Student: How does a binder grip a site where greasy side chains lie among positive and negative charges and open backbone groups? The target is an archaeal signal peptidase I, and the binder is a nanobody.

Target sequence: MEVLKGNFNEGNEKHRGWIIGHFIDEKSPFHSKDFEIKWGRYKKGDSKISIGKNLKSETLTIMIHGRLKIIFPEYKKTFILDKEGDYLFFPKNISHSWVAEEDCMIIGIRWPSIPNDQKIV

Starting nanobody: QVQLQESGGGLVQAGGSLKLSCTASGLTLSDYGLGWFRQIARKKREFVASIGVSDIIKNYLDSVKGRFIISRDDAKNTLYLQMNSLKPEDTAVYYCAAIDRDSEIVRKGGFQYWGQGTQVTVSS

Co-folded model of the target and the binder:
């Protein structure tokens, strides 16, 4: 059994903040097809450049600190996550985007972890 | 050769309005996130507003929220900034900028192409 210790604030640029999922080397304990996890650190004013959707996977976003606006254009709804522990779940096939209104740290989780599941709308 | 060109700057009294335009050659702006920045004399260039590849995802400097409106017209390959209720502190050279959609995130340090700037002067 191998116990690993590290810090996800270091060296996670290769997968743009995604730290667990199918895209990780299969020999790594962080490889998984069951779910993927994002260590999402954003600066105030950062925003997702495009509207996207996940074709088959579901999404949970968990706020650690900061203020994140999540936008669902097809339903004309927006949600603010701004307290530690705030979360937003959304199902597959929903167009979404986001804007960081403060410096923030979030954990994003999608399941299952599927190659080519994301579509730009 | 990629070029971004601002226009519409000028002299205006406090409380007035201006509309800036930014046109592109060598770029199809619909493939880009876009932004406006300004540089007050002898200060660092500051972010003013941004817009994603669609016109839904917009962001503004706090001090201009409610007064400035960023918009894009991809059919005309043009970015706009409507500036209302102008104040003397809005006096600056205004720059448009573009960030490739492959960057995935619109952020201040990620802009790749820049215009040459247009002067906006707001008098008391």

Tutor: It needs a partner for each kind of chemistry. All structures and binding effects here are model predictions, untested by experiment. Numbering runs sequentially along each chain, not by an antibody scheme.

The nanobody's Val53, in CDR2, and Glu104, in CDR3, form backbone hydrogen bonds with target Ile49, as its Val106 does with target Ser47. Its Ile56, Ile57 and Ile105 supply nonpolar packing. Its Asp62, Glu104 and Arg107 form salt bridges with target Lys44, Arg16 and Asp46, respectively. This design is our first reference, and any variant that improves on the reference replaces it.

Student: What does I56L+E104D do, with one mutation in each of those loops?

Tutor: Computed binding goes up, and this variant becomes the reference. Leu56 keeps isoleucine's contact with target Pro73 and also reaches target Ile51, which binder Ser54 now touches too, although binder Val53 loses target Ser50. The shorter Asp104 preserves the backbone bond and the salt bridge to target Arg16 while adding one to target Lys48. Either mutation could be responsible.

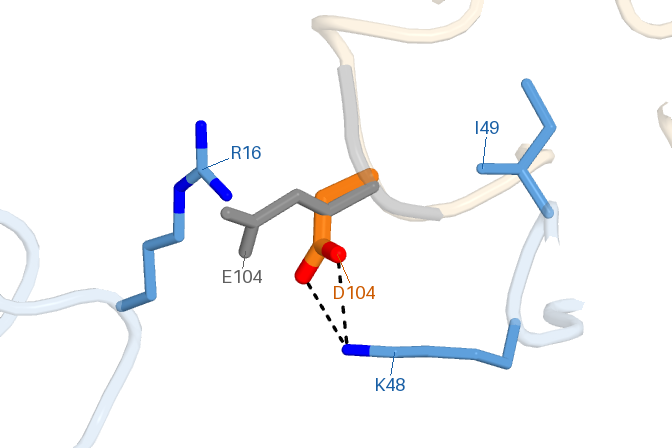
E104D is shown with the old side chain gray, the new one orange, and target Arg16, Lys48 and Ile49 blue. In every panel, a dashed line is a polar contact in that particular model; the text goes by what most predictions agree on, which may be fewer bonds.

Student: What about S54M+I57E, both in CDR2?

Tutor: It is predicted to destabilize the complex severely. In the reference, Ser54 touches target Ile51, and Ile57 lies against target Ser50, Ile51 and Ser97. The variant cannot be placed reliably, so its contacts are unknown. Partly burying a carboxylate may be costly, or methionine may be too long.

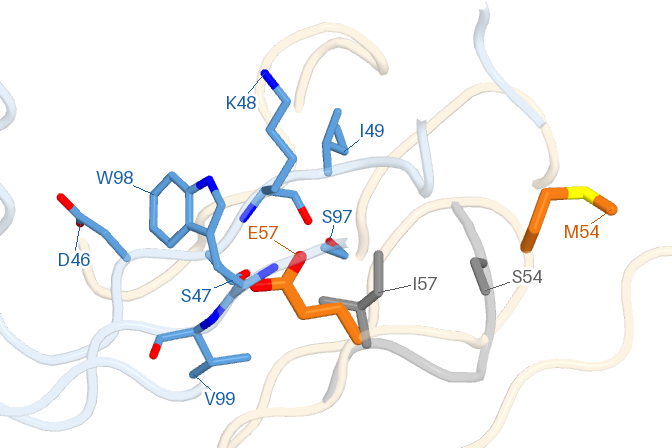
S54M+I57E is overlaid on the reference pose near target Ile49, Ser97, Trp98 and Val99.

Student: How does L56E+R107Y fare?

Tutor: Computed binding goes down sharply, and no dependable arrangement emerges. Leu56 offers a nonpolar surface to target Ile51 and Pro73, while Arg107 pairs with target Asp46. Glutamate puts charge on the first patch and tyrosine removes it from the second, so both plausibly hurt.

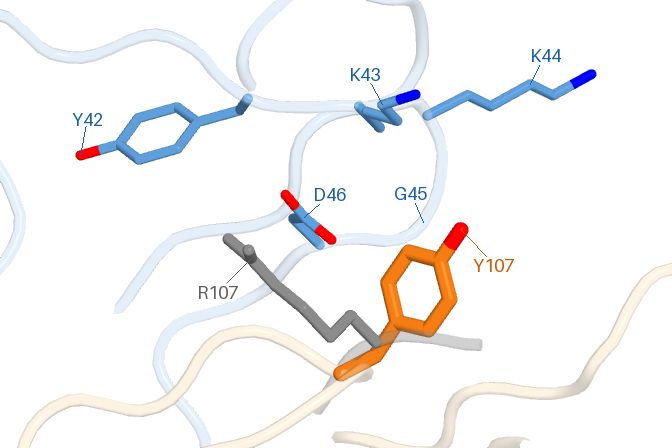
R107Y appears beside the target stretch from Tyr42 to Asp46.

Student: And S54Q+V106G?

Tutor: That is computed to be highly unfavorable, with the binding geometry unresolved. Val106 covers target Ile49 and bonds to the backbone of target Ser47. Glycine could keep that bond, but it has no side chain to pack and may loosen CDR3. Replacing Ser54 with glutamine beside target Ile51 could also contribute.

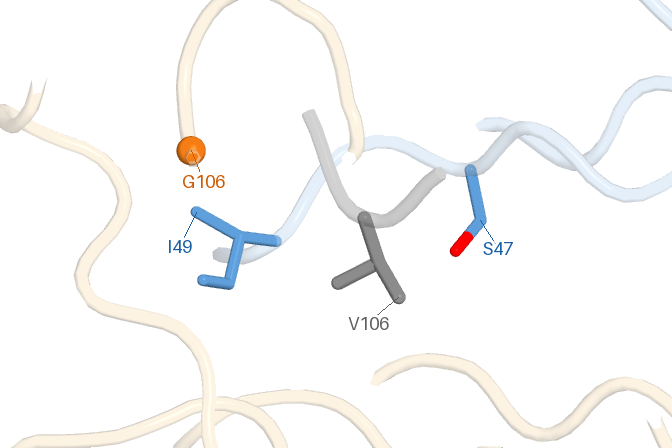
V106G is superimposed on the reference pose with target Ser47 and Ile49.

Student: What happens with two aromatics in CDR3, R101F+I105Y?

Tutor: They are predicted to diminish binding greatly. Arg101 only grazes the target, whereas Ile105 nestles against target Tyr42, Asp46 and Trp98. Tyrosine may be too bulky there, but without a trustworthy structure for the variant, that remains a guess.

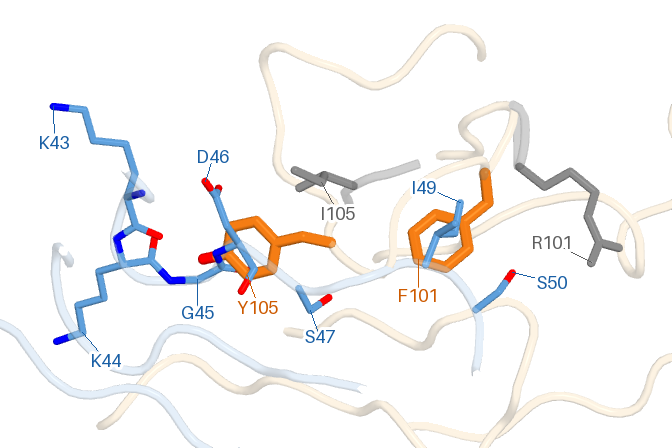
R101F+I105Y is laid onto the reference pose near target Asp46, Ser47, Ile49 and Ser50.

Student: What comes of G52A+D104E?

Tutor: Computed binding goes down. In CDR2, Ala52 presses against target Ile49, which glycine hardly reaches, but binder Ile57 loses target Ser50. Glu104 keeps its bridge to target Arg16 and gives up target Lys48. Those losses may outweigh the added methyl contact in this setting.

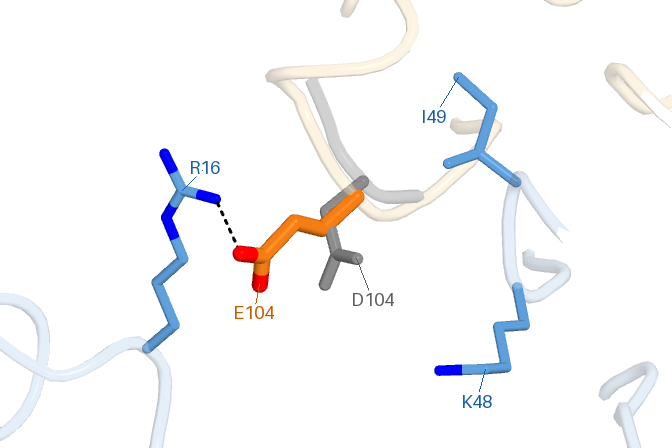
D104E is drawn among target Arg16, Lys48 and Ile49.

Student: G33L+I57M brings in CDR1. What is the effect?

Tutor: The pair is predicted to destabilize the complex badly, leaving its arrangement uncertain. Gly33 sits just within reach of target Ile49, perhaps with no room for leucine. Methionine keeps position 57 nonpolar but lacks the branched shape that isoleucine sets against target Ser50, Ile51 and Ser97.

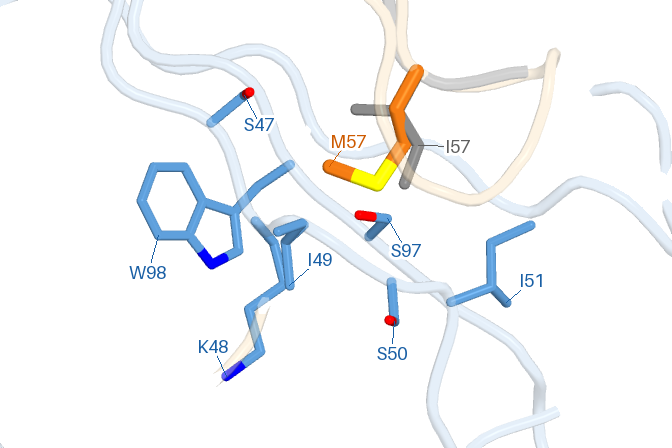
I57M is overlaid on the reference pose by target Ser50, Ile51 and Ser97.

Student: And G33E+R101V?

Tutor: Computed binding falls steeply, and the new contacts cannot be read with confidence. Both original residues merely skim target Ile49. Glutamate might crowd that nonpolar spot, or valine might reshape CDR3.

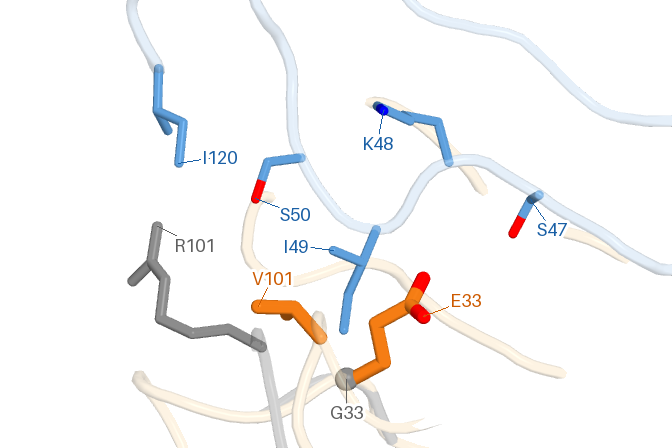
G33E+R101V is placed on the reference pose with target Ile49, Ser50 and Ile120.

Student: Where does I57T+R101Y land?

Tutor: It is computed to be very unfavorable, with no credible placement. Threonine branches like isoleucine but offers less nonpolar surface to target Ile51. All three replacements of Ile57 accompany large losses, which suggests that its fit matters, though each comes with another mutation, here a ring at the peripheral position 101.

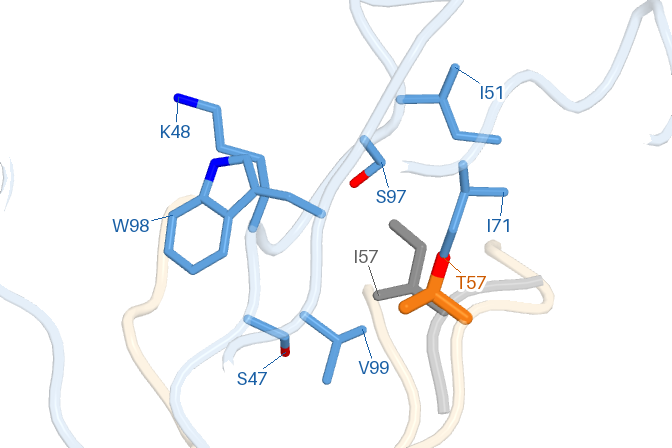
I57T is superimposed on the reference pose near target Ile51, Ser97 and Val99.

Student: What does V53I+N59T do in CDR2?

Tutor: It is predicted to boost binding, and both mutations join the reference. Ile53 retains valine's backbone bond and packing with target Ile49. Thr59 stays against target Val99 but drops asparagine's contact with target Gly45, hydrogen bond included. The contacts don't explain the gain, but they show that a design can lose a hydrogen bond and still improve.

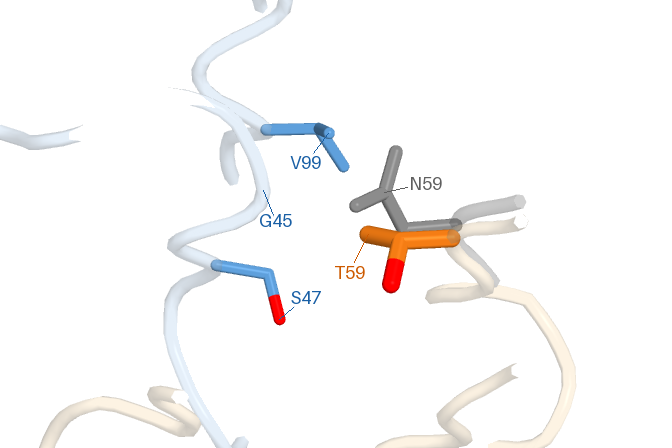
N59T is shown with target Gly45, Ser47 and Val99.

Student: How about L56E+D104Q?

Tutor: Computed binding goes far down, and the nanobody shifts on the target. Glu56 still touches target Ile51 but leaves target Pro73. Neutral Gln104 keeps the backbone bond to target Ile49, yet the salt bridges to target Arg16 and Lys48 disappear. The negative charge has apparently moved from a spot that complements it to one that doesn't.

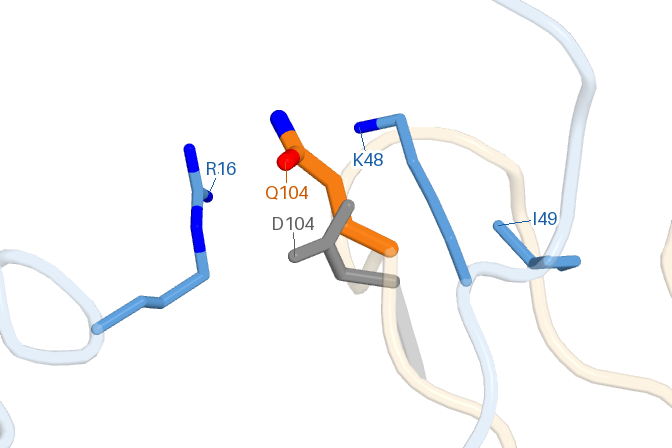
D104Q appears with target Arg16, Lys48 and Ile49.

Student: What follows from V106P+R107N, neighbors in CDR3?

Tutor: A major destabilization is predicted, and no bound position is convincing. Proline lacks an amide hydrogen and restricts the backbone, so it may disrupt the bond Val106 makes with target Ser47. Asparagine cannot replace Arg107's charge opposite target Asp46.

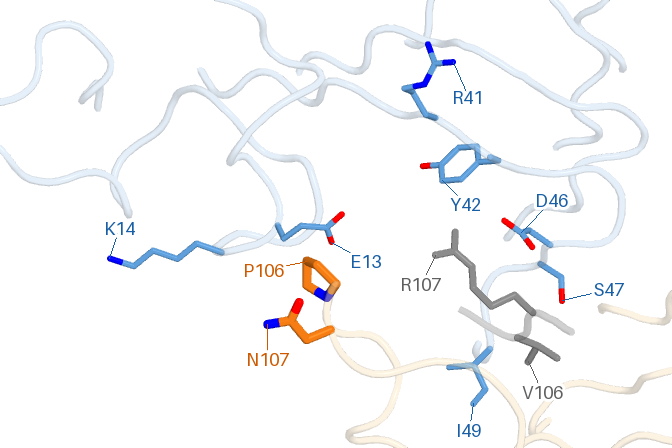
V106P+R107N is laid onto the reference pose near target Asp46, Ser47 and Ile49.

Student: T59N+D104E restores two starting residues. How does it compare?

Tutor: It is computed to be unfavorable. Asn59 recovers its hydrogen bond to target Gly45, while Glu104 loses target Lys48. The restored bond seems not to compensate, although the two effects cannot be separated.

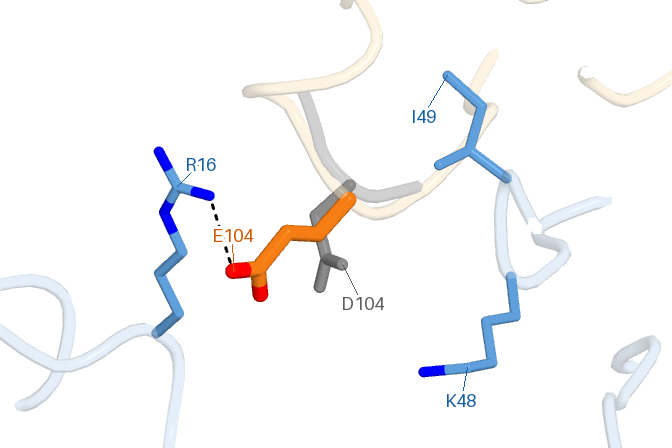
D104E is displayed against target Arg16, Lys48 and Ile49.

Student: And G52A+D104E on the current reference?

Tutor: This time computed binding is essentially unchanged, and the reference stays. Ala52 again meets target Ile49, and Glu104 again loses target Lys48. Binder Thr59 gains target Gly45, while binder Leu56 and Ile57 lose target Ile51 and Ser50, respectively. These contacts don't clearly account for the milder result, so any advantage of aspartate may depend on its surroundings.

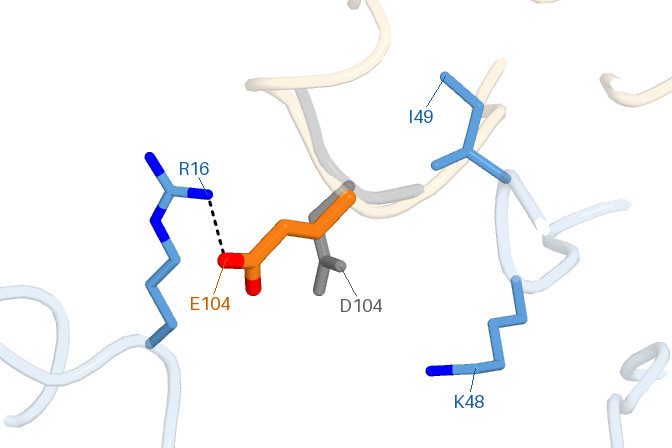
Target Arg16, Lys48 and Ile49 are drawn around D104E.

Student: What about D100F+K108Q, in CDR3?

Tutor: The pair is computed to be roughly neutral and is not kept. Before and after, position 100 only brushes target Ile49, and position 108 target Lys44, with glutamine also skimming target Asp46. Binder Asp104 loses its salt bridge to target Arg16 without an evident net cost.

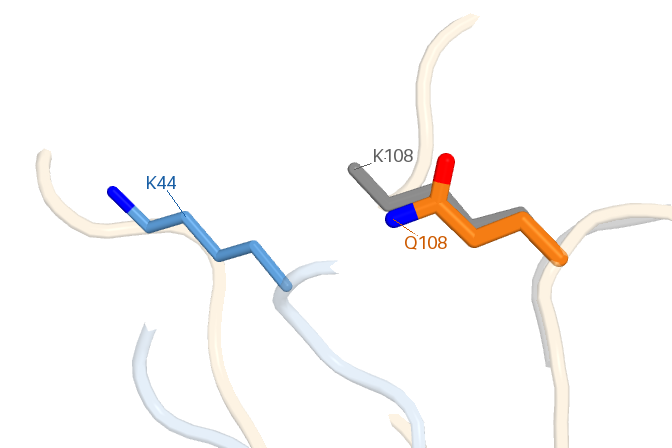
K108Q is shown next to target Lys44.

Student: What does R101K+G110N do in the same loop?

Tutor: It is predicted to stabilize the complex and becomes the reference. Lys101, like arginine, makes only glancing contact with target Ile49, and neither residue at 110 touches the target consistently. Direct contacts offer no explanation, though an effect on loop shape is possible.

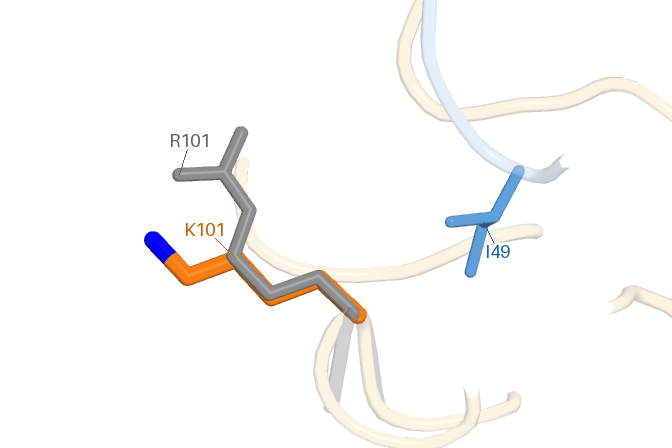
R101K appears alongside target Ile49.

Student: Which design is best overall?

Tutor: That one, carrying V53I+I56L+N59T+R101K+E104D+G110N. Its computed binding is far better than the starting design's, and its interface is predicted with confidence.

Final nanobody: QVQLQESGGGLVQAGGSLKLSCTASGLTLSDYGLGWFRQIARKKREFVASIGISDLIKTYLDSVKGRFIISRDDAKNTLYLQMNSLKPEDTAVYYCAAIDKDSDIVRKGNFQYWGQGTQVTVSS

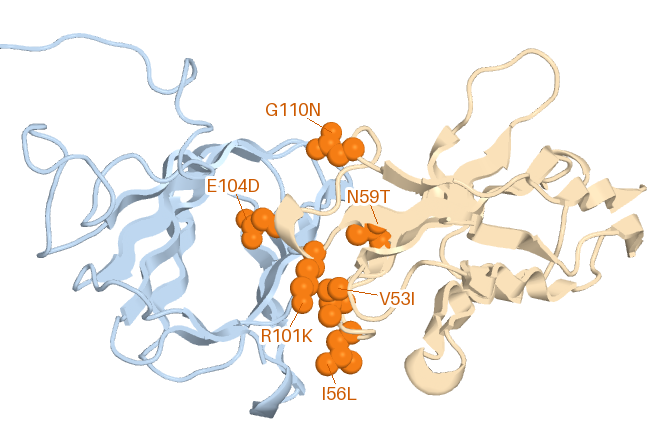
The whole final complex shows the target in pale blue, the binder in pale orange, and side chains that differ from the start as orange spheres.

Student: So what does this target want from a binder?

Tutor: The predictions favor backbone pairing surrounded by well-fitted aliphatic side chains. Binder positions 53 and 104 bond to the backbone of target Ile49, and 106 to that of target Ser47. Ile53 and Val106 cover target Ile49, Leu56 spans target Ile51 and Pro73, Ile57 meets target Ile51 and Ser97, and Ile105 rests against target Tyr42 and Trp98. Small polar residues serve at 54 and 59.

They also favor complementary charges: an acid at 104, probably aspartate, for target Arg16 and Lys48, and Arg107 for target Asp46. Binder Asp62 pairs with target Lys44, though no variant tests it. Lys101 and Asn110 help as a pair, for unclear reasons.

The predictions disfavor variants with acids at 56 or 57, glycine or proline at 106, neutral residues at 101, 104 or 107, or larger side chains at 33, 54 or 105. Because every variant changes two positions, these are cautions about combinations, and no single mutation is shown to be the cause.